# Substitutions in a nanobody against a cupin type-2 domain-containing protein from Actinomycetota

Target sequence: MGRHPVYLESMDMLPVEITTATETLRVGSELATVLATTEETNGDLFAVELQMPPGGGPPVMHRHAPSEIYRVLSGEFAFYITGPDGTTTRRVAGAGETVTLAGDTPHTVRNESTEDAVAFQVHAPGGPMEGFIRSAAELAADHPPTIEEVLDIAERNGIELLGPVPDVHPSW

Starting nanobody (both chains numbered sequentially): QVQLVESGGGLVRTGGSLRLSCAASGSTYPPVRMKWYRQAPGLQREWIATIDLGGYTYYASSVEGRFTGSRENEETVYLYLNNLEPEDTAVYYCEVSIGLPDFGYWGQGTQVTVSS

In silico complex, binder last:
Amino acid sequence: MGRHPVYLESMDMLPVEITTATETLRVGSELATVLATTEETNGDLFAVELQMPPGGGPPVMHRHAPSEIYRVLSGEFAFYITGPDGTTTRRVAGAGETVTLAGDTPHTVRNESTEDAVAFQVHAPGGPMEGFIRSAAELAADHPPTIEEVLDIAERNGIELLGPVPDVHPSW
Amino acid sequence: QVQLVESGGGLVRTGGSLRLSCAASGSTYPPVRMKWYRQAPGLQREWIATIDLGGYTYYASSVEGRFTGSRENEETVYLYLNNLEPEDTAVYYCEVSIGLPDFGYWGQGTQVTVSS
């Protein structure tokens, strides 16, 4: 069932969007429940609830023009963020914490814990990341994708892959 | 095409040890992350270890301290299973994650059986 707007009773009121159905996409090892599409926001935003299992998360550092906000709802996420000076730091965010990633900031995010992690996530503008997430879900629907297919969807959606996640942990 | 081969499983007694290996082949760009899972009969797959390209490893609490992962190179990782218990009986799978998002490619698995 698709999404549709619900309007309040008054003809002079602003429209209110109340979502009556949700769409869940499997994106690699993660689940993304769509909360607001790019189309619904006139291109401005794409919003999901992201569930990342233990050991999950993008395996490489990457960057892209859209900004991201994570509001952690449960569990914890390890964020690897490269600052303007080229230094990468690791920060763990847990429930109730917010992480903001400005566009073009090199980063990745991983669940390095033993519990599922869940966050509300917003992308602005919405198009590139919605395009990527939907392509990723479709690509894996029937069979494991090839490496060429994975690289192609990243390129088509403006996602630059930057290489391995730096080792900023103690050895033990 | 990414191809995975797990090996090293077998029958061992309680308290015994095994070394599992996983070799991945195929084109990899960007760097590969490799994970170990296991699946006991009738249960869901359980993540047990992740080995990043740089060799950093992290573990599920159920195996921490007993299992040790290491990376030999970009294509090959090991999982050392020590002080095995009957509850560790499972098929052990290696998974390679490539690109973005972390799509998983799985091998056929290797059986570990721990007898009392």

All structures and binding effects were computed rather than measured, and may be mistaken.

## D52R/D102Y

In terms of predicted binding, D52R/D102Y was a large step backward from the parent sequence, meaning the best design so far. The binder's Asp52 had formed a salt bridge with target Arg110, and its Asp102 had hydrogen-bonded to target Ser29 and Gly57. The variant could not be placed reliably, so charge repulsion at 52 and crowding at 102 remained only plausible causes.

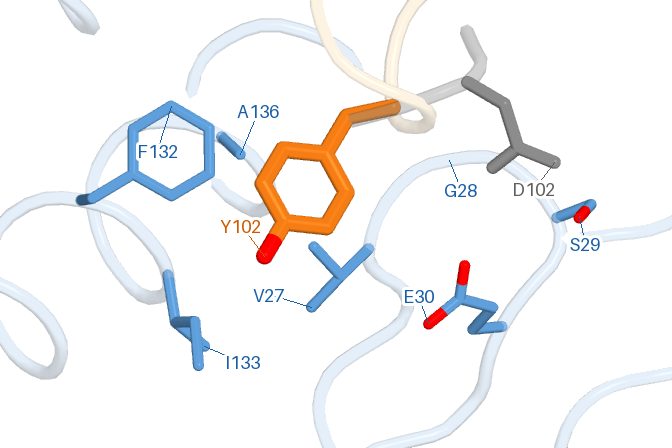
D102Y laid onto the parent's pose near target Ser29 and Glu30, with the old side chain gray, the new one orange and target residues blue. The close-ups each come from a single predicted structure, whose polar contacts are dashed; the text follows the consensus of the predictions, so the two can differ.

## Y29F/I98V/L100A

As for Y29F/I98V/L100A, the binder was predicted to bind worse. Its Tyr29 and Ile98 had touched target Leu151 and Ile147, respectively, while Leu100 occupied a largely hydrophobic pocket of target Pro58, Val60, His62, Phe132 and Leu161. No dependable complex emerged, but alanine may have left that pocket underfilled.

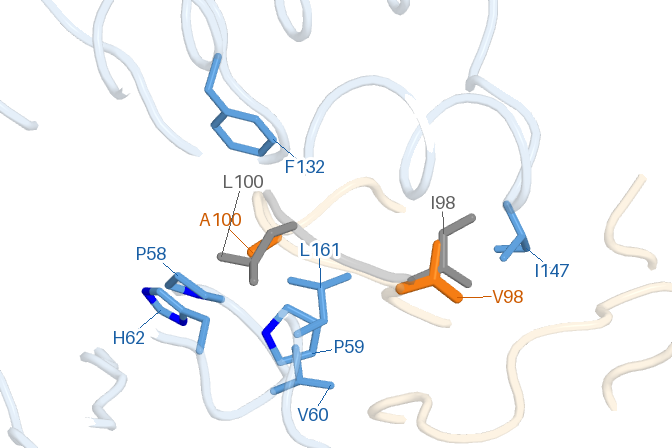
L100A and I98V near target Pro58, Phe132, Ile147 and Leu161.

## P101G

The P101G variant looked like a worse binder in the model. This CDR3 proline had rested against target Val27, Gly28, Phe132 and Ala136. The new binding mode was uncertain, but glycine probably cost both nonpolar contact and loop rigidity.

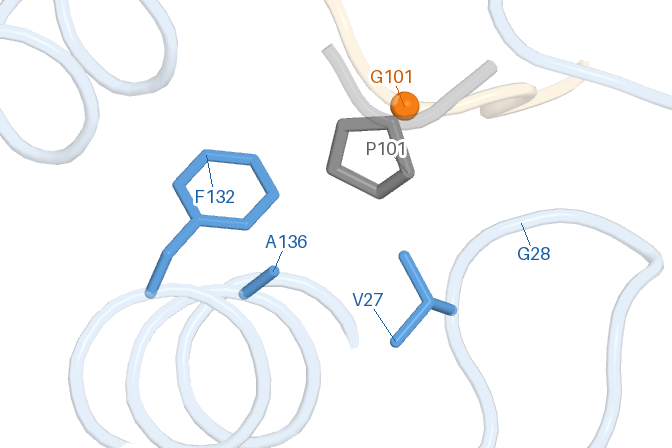
P101G beside target Val27, Gly28, Phe132 and Ala136.

## K35L/L100Q/P101I

In the predictions, K35L/L100Q/P101I appeared to compromise binding severely. The binder's Lys35 had only grazed target Ser29, Gly55 and Gly56. Without a trustworthy structure, the polar glutamine at the pocket position and the lost proline were suspects that could not be separated.

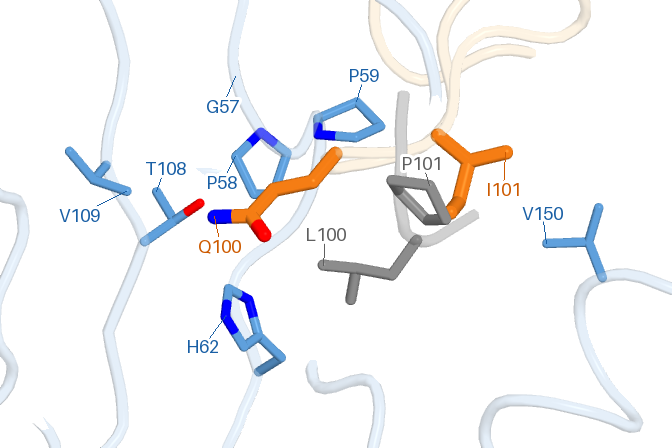
L100Q and P101I laid onto the parent's pose near target Pro58, Pro59 and His62.

## K35T/F103V

Versus the parent sequence, K35T/F103V was predicted to be much the weaker binder. Phe103 of CDR3 had covered target Gly28, Ala136, Leu139, Ala140, Pro145 and Val150. Valine was perhaps too small to span this patch, although the complex was unresolved and Lys35 had also changed.

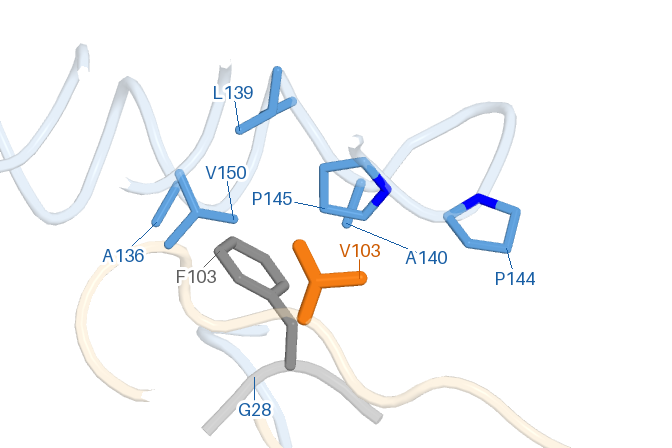
F103V laid onto the parent's pose near target Ala136, Ala140, Pro145 and Val150.

## G54S

In terms of predicted binding, G54S was an improvement, and it was carried forward. Gly54 of CDR2 had no consistent partner, whereas serine brushed target Asp167. The binder's Tyr29 also reached target Ile147, and its Tyr58 reached target Arg110. Serine may have steadied the loop, since its own faint contact explained little.

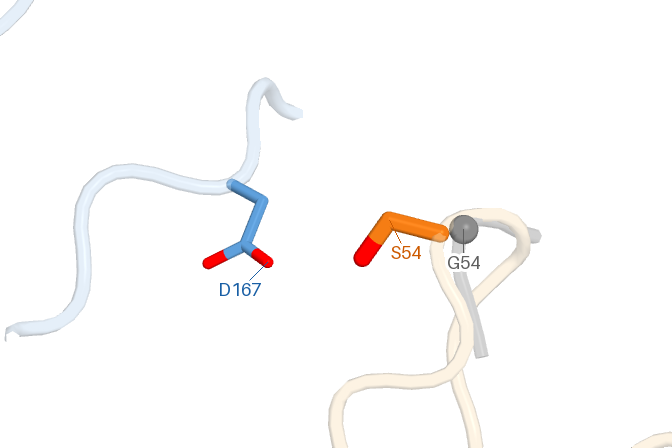
G54S beside target Asp167.

## Y105K

As for Y105K, modelled binding ended up far worse. The binder's Tyr105 had hydrogen-bonded to the backbone of target Pro145. Although no reliable arrangement was found, flexible lysine was presumably a poor replacement for a rigid ring presenting a hydroxyl to this proline-rich loop.

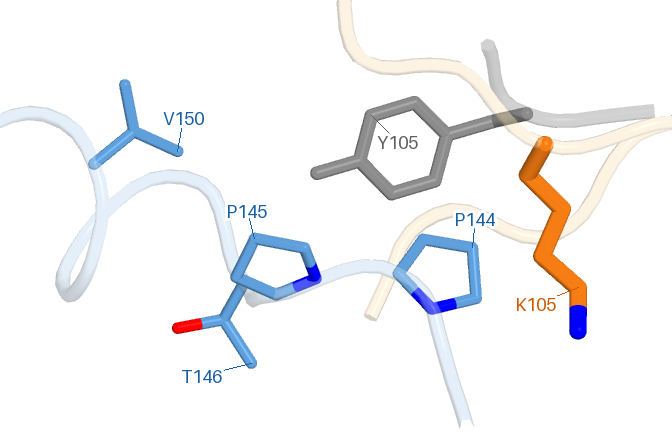
Y105K beside target Pro144, Pro145 and Thr146.

## I98L/L100T

The I98L/L100T variant looked like a worse binder in the model. Leu98 preserved the contact with target Ile147, but Thr100 retained only Leu161 of the target pocket, suggesting that it was too short or too polar. A hydrogen bond between binder Tyr56 and target His169 also disappeared.

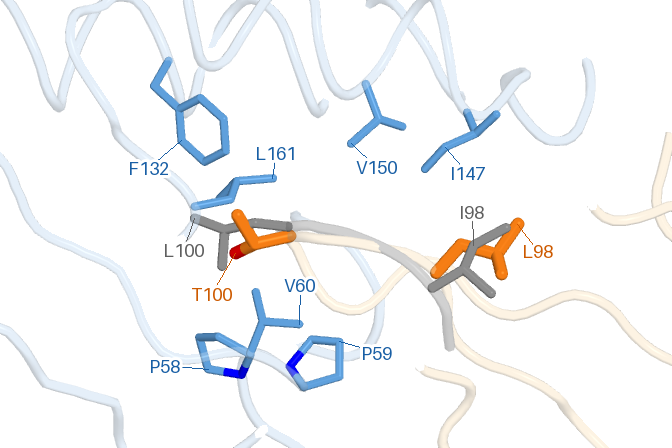
L100T and I98L near target Phe132, Ile147 and Leu161.

## R33E/Y59D

In the predictions, R33E/Y59D appeared to compromise binding. Glu33 of CDR1 gave up arginine's hydrogen bond to the target Gly57 backbone and formed a salt bridge with target Arg110. The binder's Asp52 and Tyr58 lost their contacts with that arginine, so the new bridge may merely have displaced the old. Binder position 59 had no stable partner before or after.

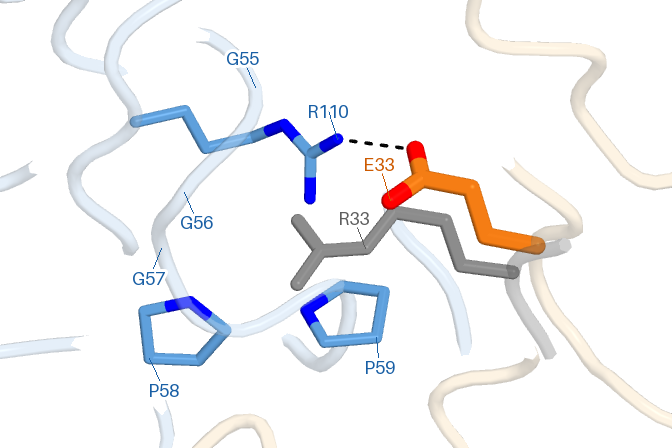
R33E near target Gly57, Pro59 and Arg110.

## V32E/S54Y

Versus the parent sequence, V32E/S54Y was predicted to be far weaker. The binder's Tyr54 gained hydrogen bonds to the backbone of target Val165 and Asp167. Its Glu32, however, traded valine's contact with target Val60 for Pro164 while remaining against Pro59. A charge in these nonpolar surroundings may have outweighed the new bonds.

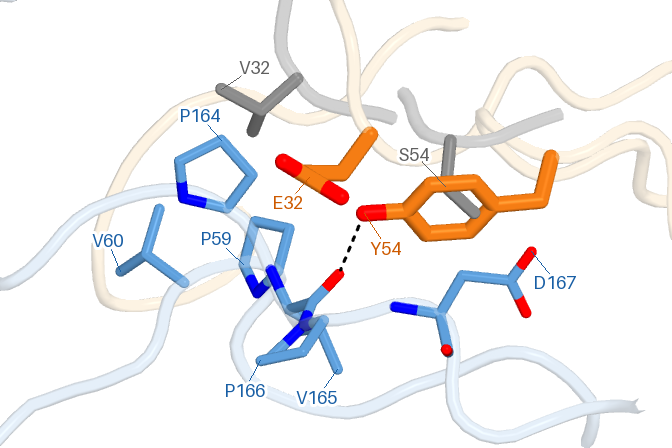
S54Y and V32E near target Pro59, Pro164, Val165 and Asp167.

## G99V/L100F

In terms of predicted binding, G99V/L100F was an improvement, and both substitutions were retained. The binder's Val99 settled against target Val150, which glycine had scarcely reached. Its Phe100 lost target Val60 but kept Pro58, His62, Phe132 and Leu161. Greater hydrophobic burial was a likely explanation, though neither substitution was tested alone.

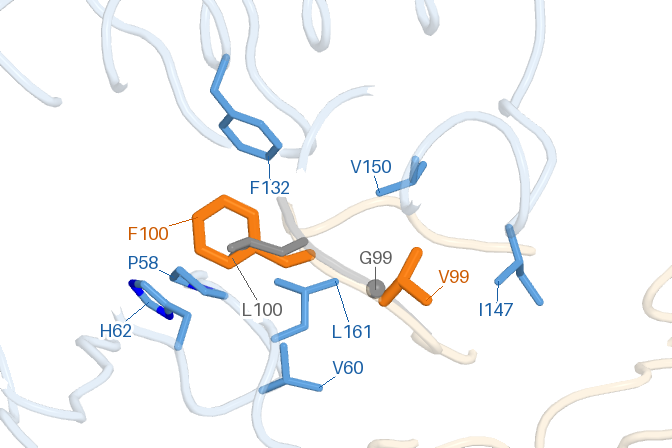
L100F and G99V near target His62, Phe132, Val150 and Leu161.

## R33V/Y56H/V99D

As for R33V/Y56H/V99D, the binder was expected to bind far worse. The substitutions replaced the binder's partners for target Gly57, His169 and Val150, respectively. The model offered no credible complex, but placing aspartate beside nonpolar Val150 was plausibly costly.

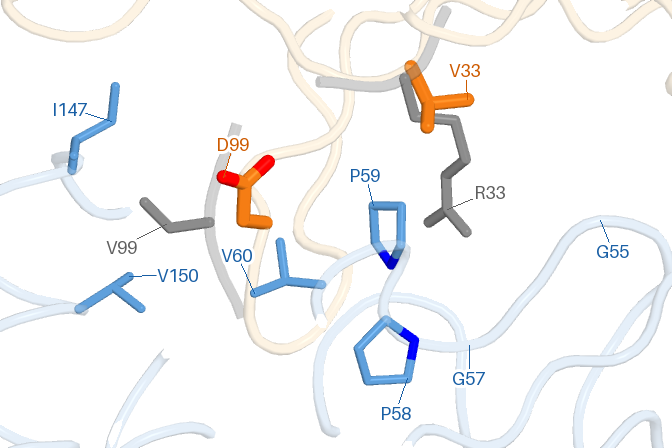
R33V and V99D near target Gly57, Pro59 and Val150.

## V32A/R33Q/Y58F

The V32A/R33Q/Y58F variant looked like a better binder in the model and became the parent sequence. The binder's Ala32 and Gln33 both stayed against target Pro59, while giving up Val60 and the Gly57 hydrogen bond, respectively. Phe58 lay against target Arg110 and Glu112, and framework Ser61 gained a hydrogen bond to target Thr114. Neutral glutamine may have relieved repulsion from Arg110 without competing with binder Asp52.

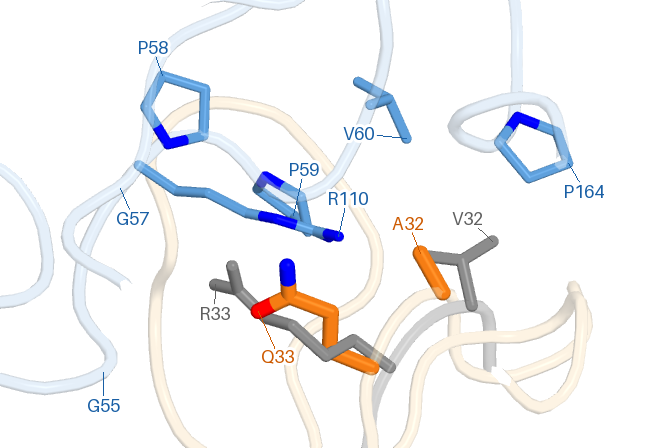
R33Q and V32A near target Pro59, Val60 and Arg110.

## Q33F/F100V

In the predictions, Q33F/F100V appeared to compromise binding greatly. The binder's Phe33 added contacts with target Arg110 and Val165, but Asp52 and Phe58 lost theirs with Arg110, possibly through crowding. Val100 still reached most of the target pocket, apart from Ile159, though presumably filling it less completely.

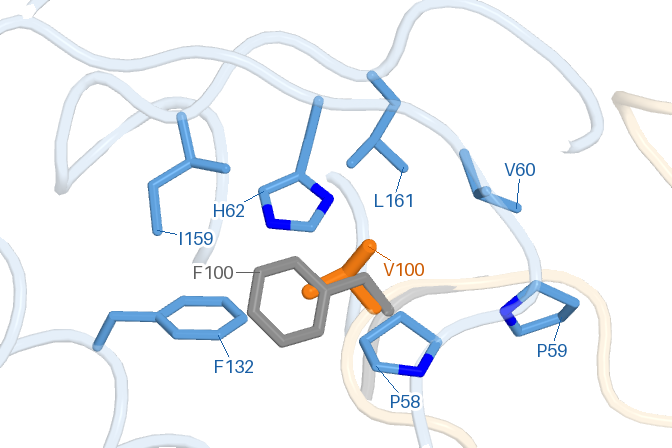
F100V among target Pro58, His62, Phe132, Ile159 and Leu161.

## Y56R

Versus the parent sequence, Y56R was predicted to be much weaker. Tyr56 of CDR2 had leaned on target His169, whereas arginine hydrogen-bonded to target Tyr80 and approached target Arg90. Repulsion was a likely cause, together with lost contacts between binder Phe58 and target Arg110 and between binder Ser61 and target Thr114.

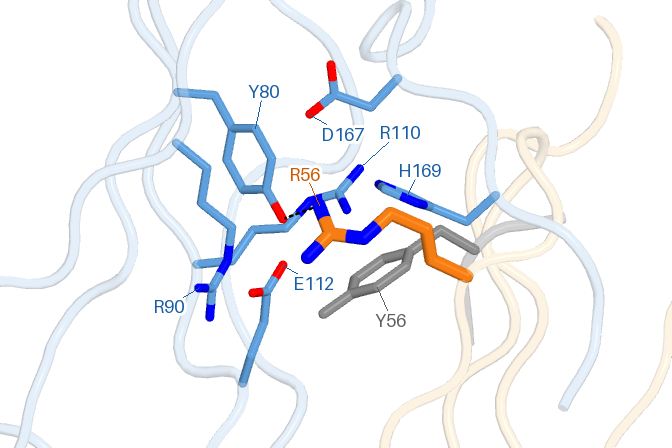
Y56R near target Tyr80, Arg90 and His169.

## F58Y/I98Y

In terms of predicted binding, F58Y/I98Y was an improvement, and both substitutions were kept. The binder's restored Tyr58 maintained contact with target Arg110 and Glu112 and added a hydrogen bond to Arg110. Its Tyr98 met target Ile147, as isoleucine had. Either the hydroxyl at 58 or the broader side chain at 98 could have contributed.

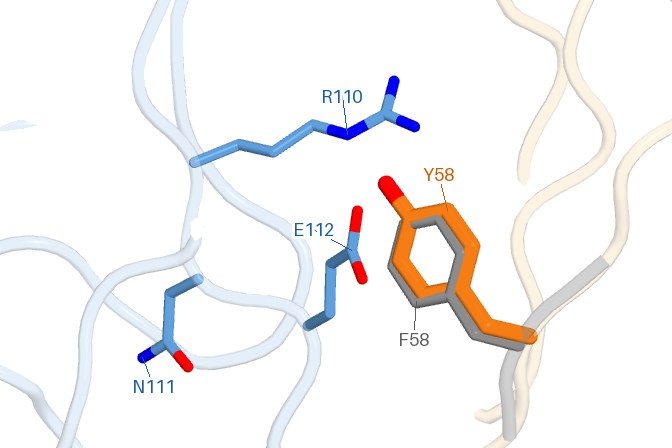
F58Y beside target Arg110, Asn111 and Glu112.

## The resulting design and what the predictions favored

The best design carried V32A/R33Q/G54S/I98Y/G99V/L100F. It had a confidently modelled interface and was predicted to bind far better than the starting nanobody.

Final sequence: QVQLVESGGGLVRTGGSLRLSCAASGSTYPPAQMKWYRQAPGLQREWIATIDLSGYTYYASSVEGRFTGSRENEETVYLYLNNLEPEDTAVYYCEVSYVFPDFGYWGQGTQVTVSS

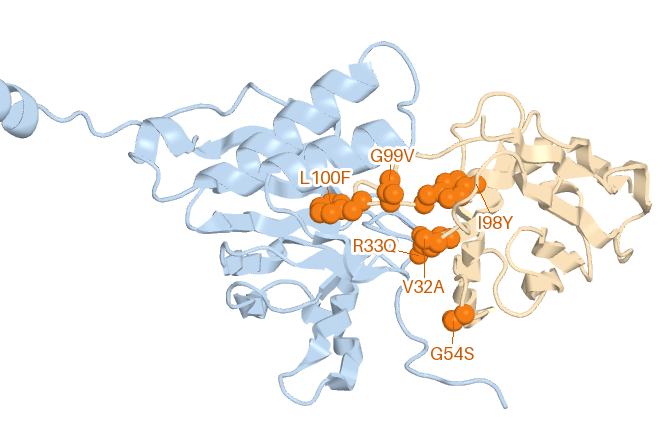
The final complex, with the target pale blue, the binder pale orange and side chains differing from the start as orange spheres.

The predictions favored a largely hydrophobic CDR3, with Tyr98 against target Ile147, Val99 against Val150, Phe100 in the pocket around Phe132 and Leu161, Pro101 beside Val27, and Phe103 across Ala136 and Pro145. The binder's Asp102 and Tyr105 supplied hydrogen bonds to the target backbone. Around target Arg110, the preferred binder arrangement was Asp52 for the salt bridge, Tyr58 for a hydrogen bond and neutral Gln33 nearby, accompanied by small residues at 32 and 54.

The clearest things to avoid, each tested alone, were glycine at binder position 101, lysine at 105 and arginine at 56. Combined substitutions argued less directly against small or polar residues at 100, a small residue at 103, acidic residues at 32 or 99, and changes that disrupted the Asp52 salt bridge. New hydrogen bonds or salt bridges did not by themselves ensure better predicted binding.